Substitutions in a minibinder against acyl carrier protein

The target is acyl carrier protein: MTKEEVFNKIADMVADQFSIDRDTIKGDLNFQNDLDADSIDFVEFVLSLESTFGTDISDEDAENIKTIDEAVDYVMSNADNK

The starting binder, 69 residues long: SRALRETERELAAAWERQAVPMRAYLRTRKLDLPGDPVYNATLAILMAQFNEIDREIRRLKRIRRALLQ

Co-folded model of the target and the binder:
Amino acid sequence: MTKEEVFNKIADMVADQFSIDRDTIKGDLNFQNDLDADSIDFVEFVLSLESTFGTDISDEDAENIKTIDEAVDYVMSNADNK
Amino acid sequence: SRALRETERELAAAWERQAVPMRAYLRTRKLDLPGDPVYNATLAILMAQFNEIDREIRRLKRIRRALLQ
């Protein structure tokens, strides 16, 4: 998958799981600042990333994922997305 | 303003505090042992810690929003 395809997939997941308008989602969306989501919702999102992209996201790496762009970069670097 | 800067510092501290139970929750969830009582109790304790910190974060976000008006 290309970076653009990964971004669109992650943005769709965020829109769905956090119930926000897909059209408002930018790559700089910050999971802590920009969402009224529980911390449990973020953990469930991380688990969804793992299953969707076939990757393992350590608890340390998950702590470092603050924005959609950072999630995209993680997936591009770590997932098998042939 | 000083009040806005103080509120933002409190938010940063709360997010930093939340990272500990978040990482533990994620590690525990990956064990995927839903029939094990220790696993279930561990998740419940961590969820309670999340809920307490999330309430404080929501309170601080309301204060910040008011200060930005």

All structures and binding effects reported here are model predictions, and experiments might show otherwise.

Design 1. W15Y+A19S is made on the starting binder, which serves as the reference until a better design replaces it. Both positions are on the binder's first helix, where W15 rests against target Q32 and N33, and A19 against target E63. The modelled interface deteriorates, and the pair is dropped. Y15 reaches only Q32, and S19 just grazes E63. Binder K61 and R64 also lose hydrogen bonds to the target's L35 backbone and N33, respectively. A looser hold on this loop may explain the result, but the two substitutions cannot be separated.

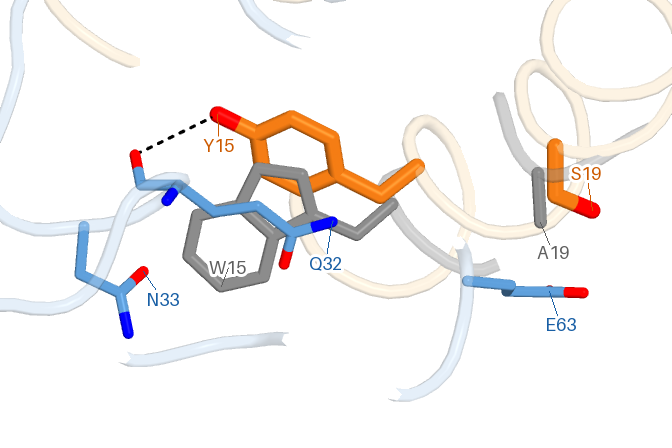
W15Y+A19S beside target Q32, N33 and E63, with old side chains in gray, new ones in orange and target residues in blue. These views use one predicted model apiece and draw its polar contacts as dashes; some don't hold up in repeat predictions, and the text doesn't count them.

Design 2. Q18E changes a first-helix glutamine that lies against target S39 and forms a hydrogen bond with it. The substitution is predicted to impair binding severely and is rejected. The variant cannot be placed reliably on the target, so its contacts are unknown. Glutamate has nearly the same shape as glutamine, but it cannot donate a hydrogen bond and brings negative charge to an acidic surface, either of which could be responsible.

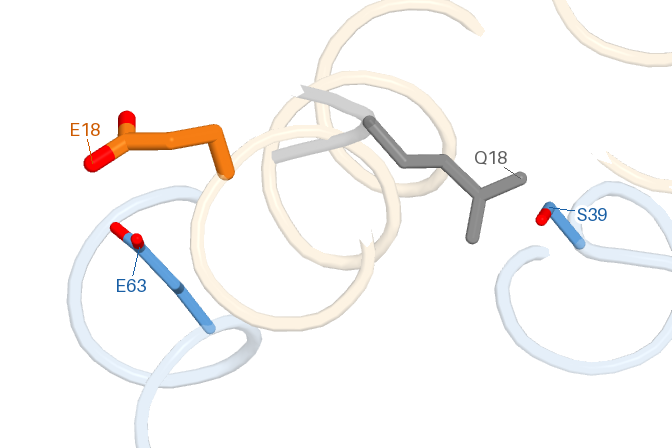
Q18E with target S39 and E63, the variant overlaid on the earlier design's pose.

Design 3. W15Y+F50I combines a change at the tryptophan touching target Q32 and N33 with one on the second helix, where F50 covers target S39 and I40. The modelled interface improves, and this design becomes the reference. Y15 keeps contact with Q32, and I50 with I40. Binder M22 moves from target E63 to S39, and binder Y25 gains a hydrogen bond to target E44, while binder Q18 and R23 lose some packing. The smaller isoleucine may let the helices settle differently around S39 and I40, although neither substitution is tested alone.

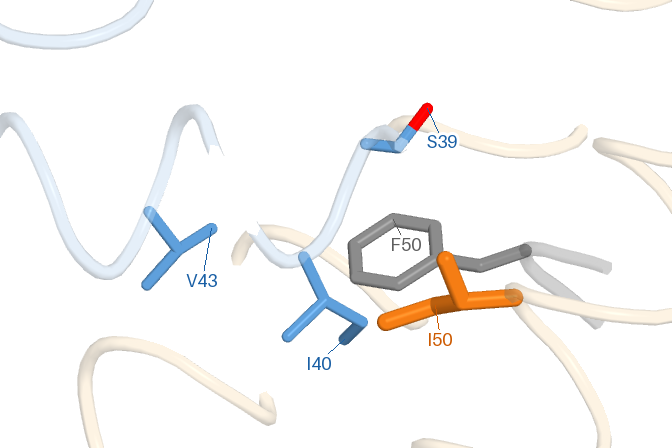
F50I with target S39, I40 and V43.

Design 4. Y25F removes the hydroxyl from a first-helix tyrosine that sits against target I40 and V43 and hydrogen-bonds to E44. Expected affinity is essentially unchanged, so the reference keeps its tyrosine. F25 preserves both hydrophobic contacts without the hydrogen bond, suggesting that the ring does most of the work here.

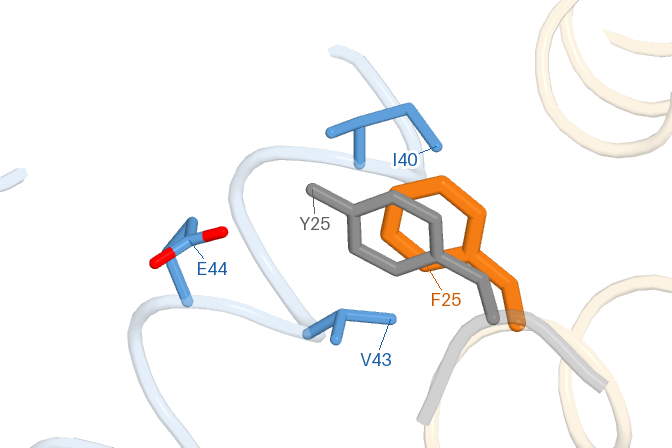
Y25F with target I40, V43 and E44.

Design 5. Y25W puts a larger ring system in place of the same tyrosine, next to target I40, V43 and E44. A large reduction in affinity is expected, and the design is discarded. No dependable binding arrangement emerges. Since phenylalanine is tolerated, the lost hydroxyl is an unlikely cause; more probably the indole is too bulky for the space.

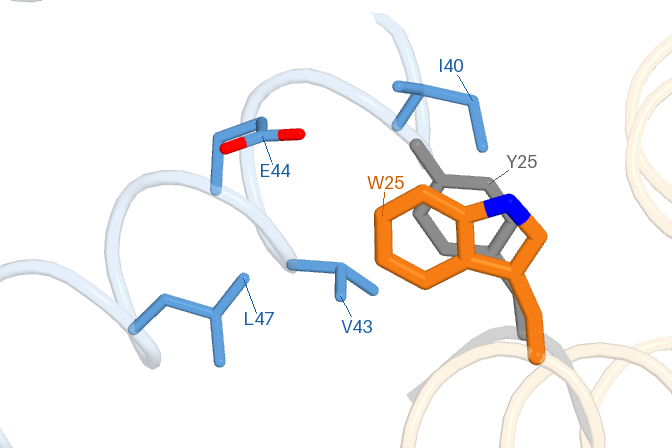
Y25W with target I40, V43, E44 and L47.

Design 6. A19G removes a methyl group that only brushes target E63 in the reference. The modelled interface neither improves nor deteriorates appreciably, and alanine is retained. G19 has no persistent contact with the target, so the methyl group appears to contribute little.

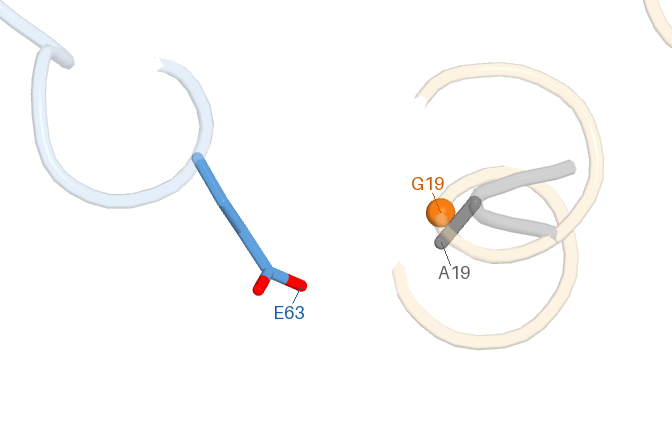
A19G with target E63.

Design 7. Q18I+K30Q alters two polar residues of the first helix. Q18 hydrogen-bonds to target S39, while K30 forms salt bridges with target E50 and D56, hydrogen-bonds to the I57 backbone and leans on L47. The modelled interface deteriorates sharply, and neither substitution is kept. The binder shifts on the target, leaving I18 in faint contact with L47 and Q30 without a stable partner. Binder Y15 loses target Q32, and binder R23 loses its packing against D59 and its salt bridge to E63. The replaced residues probably help fix the binder's position, though their separate shares are unresolved.

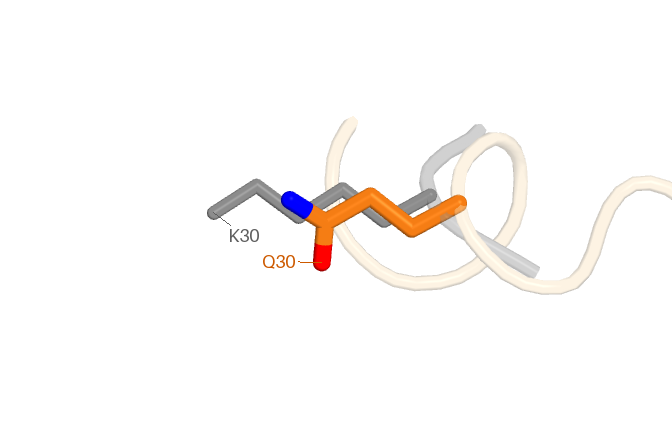
K30Q, with the old binder overlaid on the new pose and no target residue near enough to be drawn.

Design 8. In R23K+N51D, the first-helix arginine lies along target D59 and E63 and forms a salt bridge with E63, while the second-helix asparagine is at the fringe of target I40. Predicted binding stays about level, and the reference stands. K23 retains the D59 contact and the E63 salt bridge, and D51 remains peripheral. Keeping a positive charge at position 23 may be enough to serve this acidic patch.

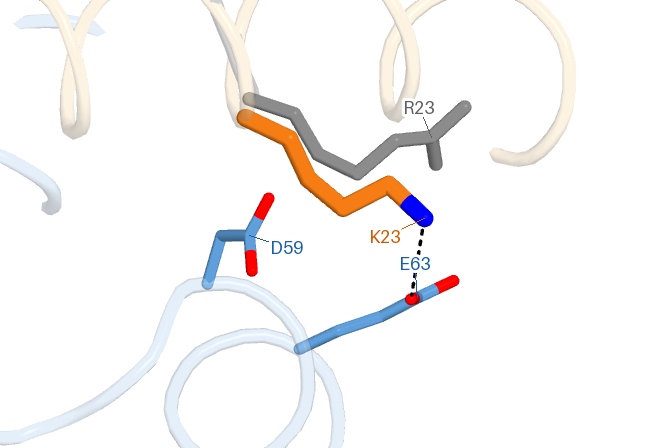
R23K with target D59 and E63.

Design 9. L26W+R27H replaces neighbors on the first helix. L26 nestles against target V43, L47 and D59, and R27 lies against D59 and forms a salt bridge with it. The pair is expected to reduce affinity and is not adopted. W26 keeps the leucine's partners and also reaches target V46, I57, S58 and A62, while H27 makes a hydrogen bond to D59 in place of the salt bridge. The broader contact brings no net benefit. Crowding by tryptophan or the loss of charge pairing could each account for this.

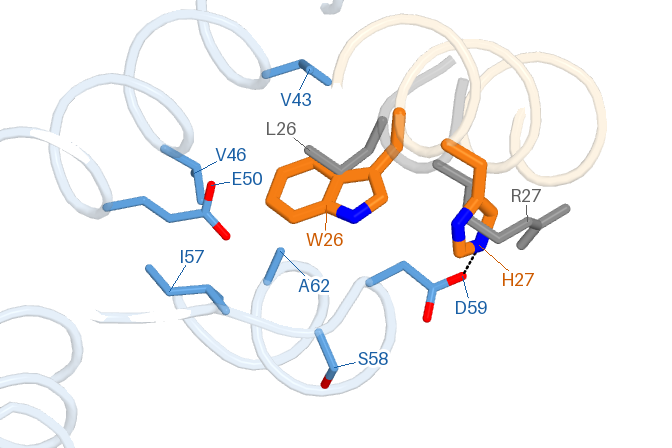
L26W+R27H with target V43, V46, E50, I57, S58, D59 and A62.

Design 10. Y25T introduces a short, branched side chain where the tyrosine meets target I40, V43 and E44. It is predicted to impair binding greatly, and tyrosine stays. T25 touches only V43. Together with the phenylalanine and tryptophan variants, this suggests that the site suits a single aromatic ring, long enough to cover I40 without crowding it.

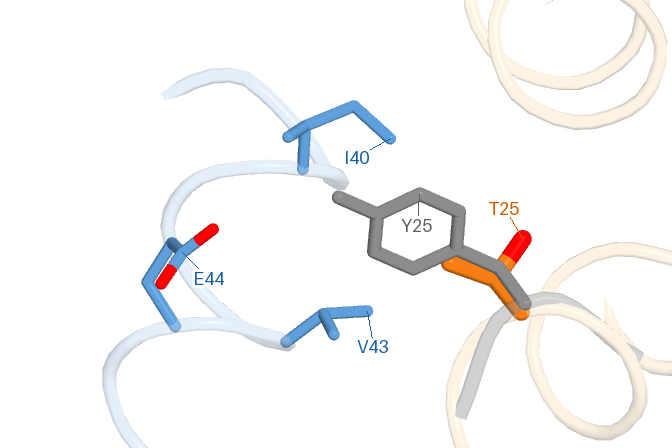
Y25T with target I40, V43 and E44.

Design 11. K30L replaces only the lysine that links target E50, D56 and the I57 backbone and runs alongside L47. Expected affinity falls steeply, and the substitution is rejected. L30 keeps the L47 contact but none of the polar interactions, and binder M22 loses contact with target V43. Hydrophobic contact alone seems a poor exchange for the lysine's charged amino group.

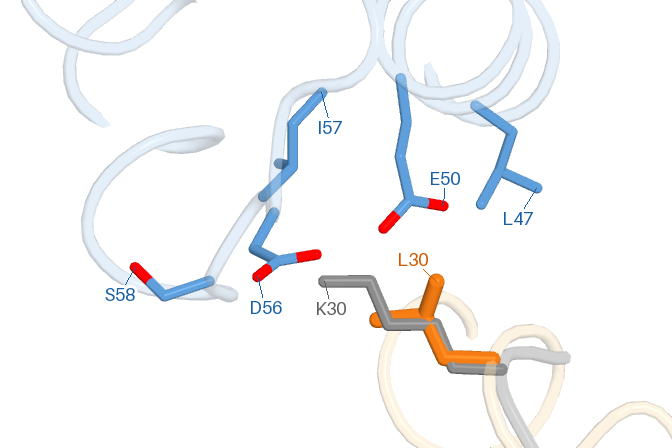
K30L with target L47, E50, D56, I57 and S58.

Design 12. K30M offers an unbranched, uncharged side chain of similar length in place of the lysine facing target L47, E50, D56 and I57. Here the modelled interface deteriorates drastically, so the reference is unchanged. The binder's position on the target becomes uncertain. Every design that removes this lysine fares much worse, which points to a need for its charge and hydrogen bonding more than its shape.

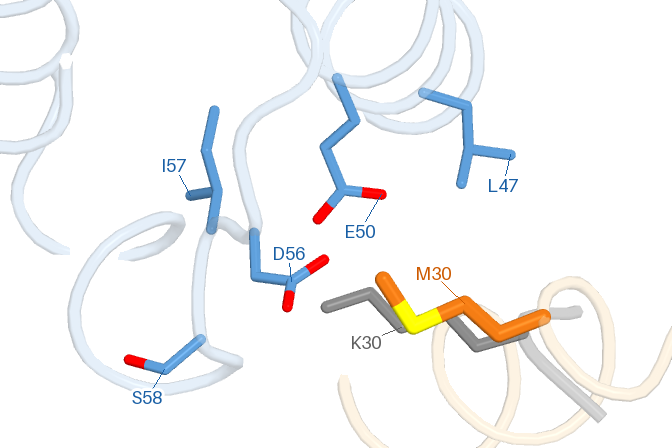
K30M with target L47, E50, D56, I57 and S58.

Design 13. A12E changes a first-helix alanine that has no regular contact with the target. It has no clear effect on predicted binding and is not carried forward from this design. E12 also stays clear of the target, which probably explains why the added negative charge is tolerated.

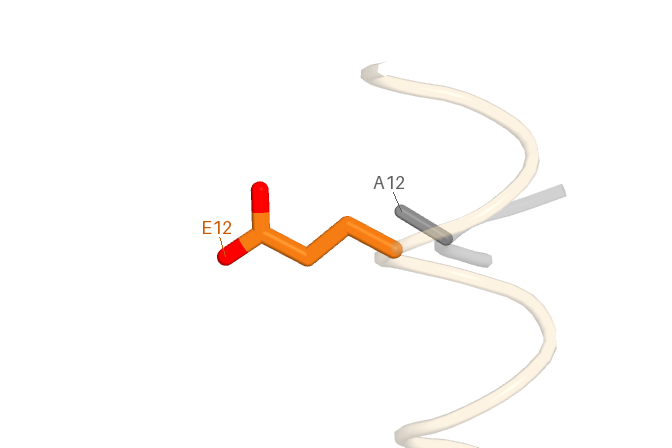
A12E, with no target residue within drawing range.

Design 14. A12E+M47E pairs that substitution, away from the interface, with one at a second-helix methionine that lightly touches target I40. The combination is expected to enhance affinity and becomes the new reference. E12 still makes no contact, whereas E47 now lies against I40, presumably through the hydrocarbon part of its side chain. Binder Y15 gains a hydrogen bond to the target's Q32 backbone, and binder Y25 loses its bond to target E44. Because A12E alone is neutral, M47E is the likelier source of the gain. The contacts do not fully explain why an acidic residue helps here.

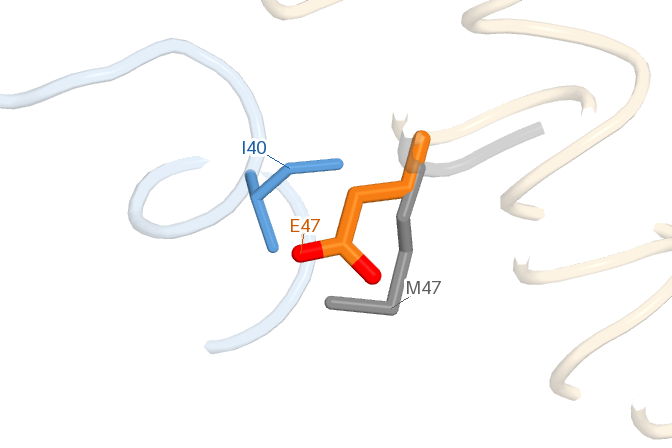
M47E with target I40.

Design 15. A19S, now on its own, adds a hydroxyl to the alanine at the edge of target E63. The substitution is predicted to improve binding, and the reference is updated to include it. S19 forms a hydrogen bond with E63, which neither alanine nor glycine can offer through a side chain and which probably accounts for the gain. That bond is absent in design 1, so the value of serine seems to depend on the surrounding interface.

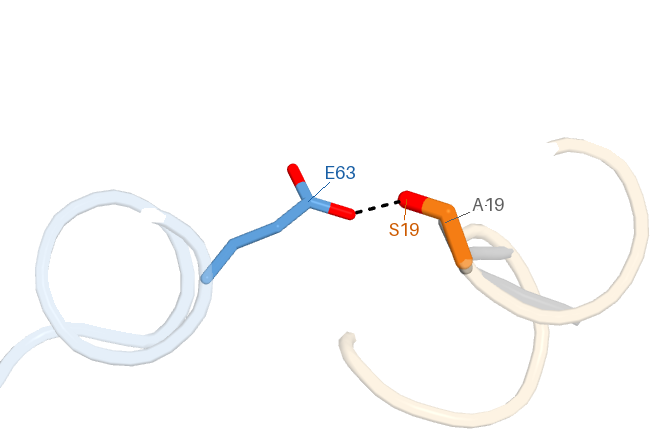
A19S with target E63.

Design 16. R29Y+R64K changes an arginine on each helix. R29 forms a salt bridge with target E44 and rests on L47, while R64 makes only marginal contact with target N33. The modelled interface deteriorates substantially, and the pair is dropped. Y29 keeps the L47 contact but loses the salt bridge, and K64 has no lasting partner. Binder L26 comes away from target V43 and V46, although binder K30 gains contact with L47. Given how little R64 touches, the change at position 29 is the more plausible cause, but it is not isolated.

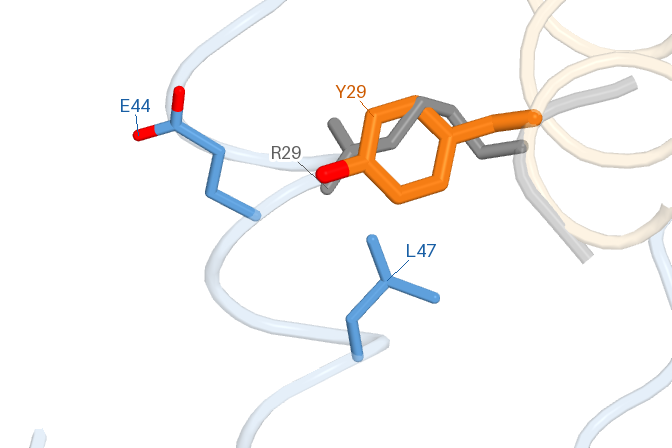
R29Y with target E44 and L47.

The best design overall is design 15, which carries A12E+W15Y+A19S+M47E+F50I. Its interface is modelled with confidence, and it is predicted to bind far better than the starting binder.

Its sequence is: SRALRETERELEAAYERQSVPMRAYLRTRKLDLPGDPVYNATLAILEAQINEIDREIRRLKRIRRALLQ

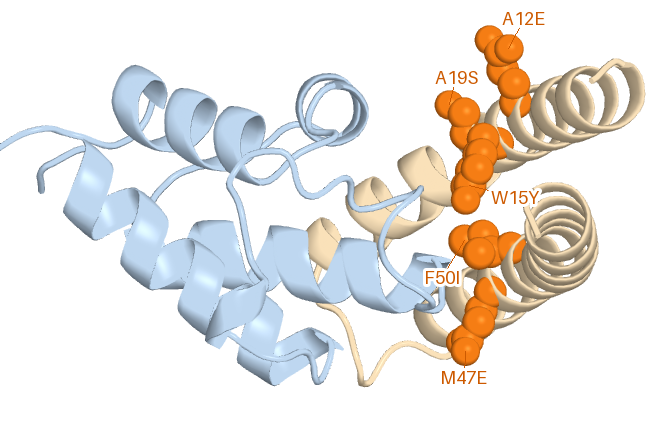
The whole final complex, with the target in pale blue, the binder in pale orange and side chains that differ from the start as orange spheres.

For this target, the predictions favor a closely fitted hydrophobic center bordered by positive charges. Binder M22, Y25 and L26 cover the patch formed by target I40, V43, V46 and L47, and binder E47 and I50 meet I40 from the second helix. Position 25 does best with tyrosine or phenylalanine. Around this center, binder K30 has the strongest support as an anchor, engaging target E50, D56 and the I57 backbone. Binder R29 pairs with target E44, R27 with D59, and R23 with D59 and E63, with lysine apparently acceptable at 23.

Neutral hydrogen-bonding side chains are favored at binder Q18, facing target S39, and at S19, facing E63, while binder Y15 binds the target's Q32 backbone. Binder D54, R58 and K61 add polar contacts with target S39, D38 and Q32, respectively, but remain untested. The predictions argue against uncharged residues at position 30, glutamate at 18, and tryptophan or threonine at 25. On the weaker evidence of paired substitutions, they also discourage enlarging L26 or giving up the arginines at 27 and 29.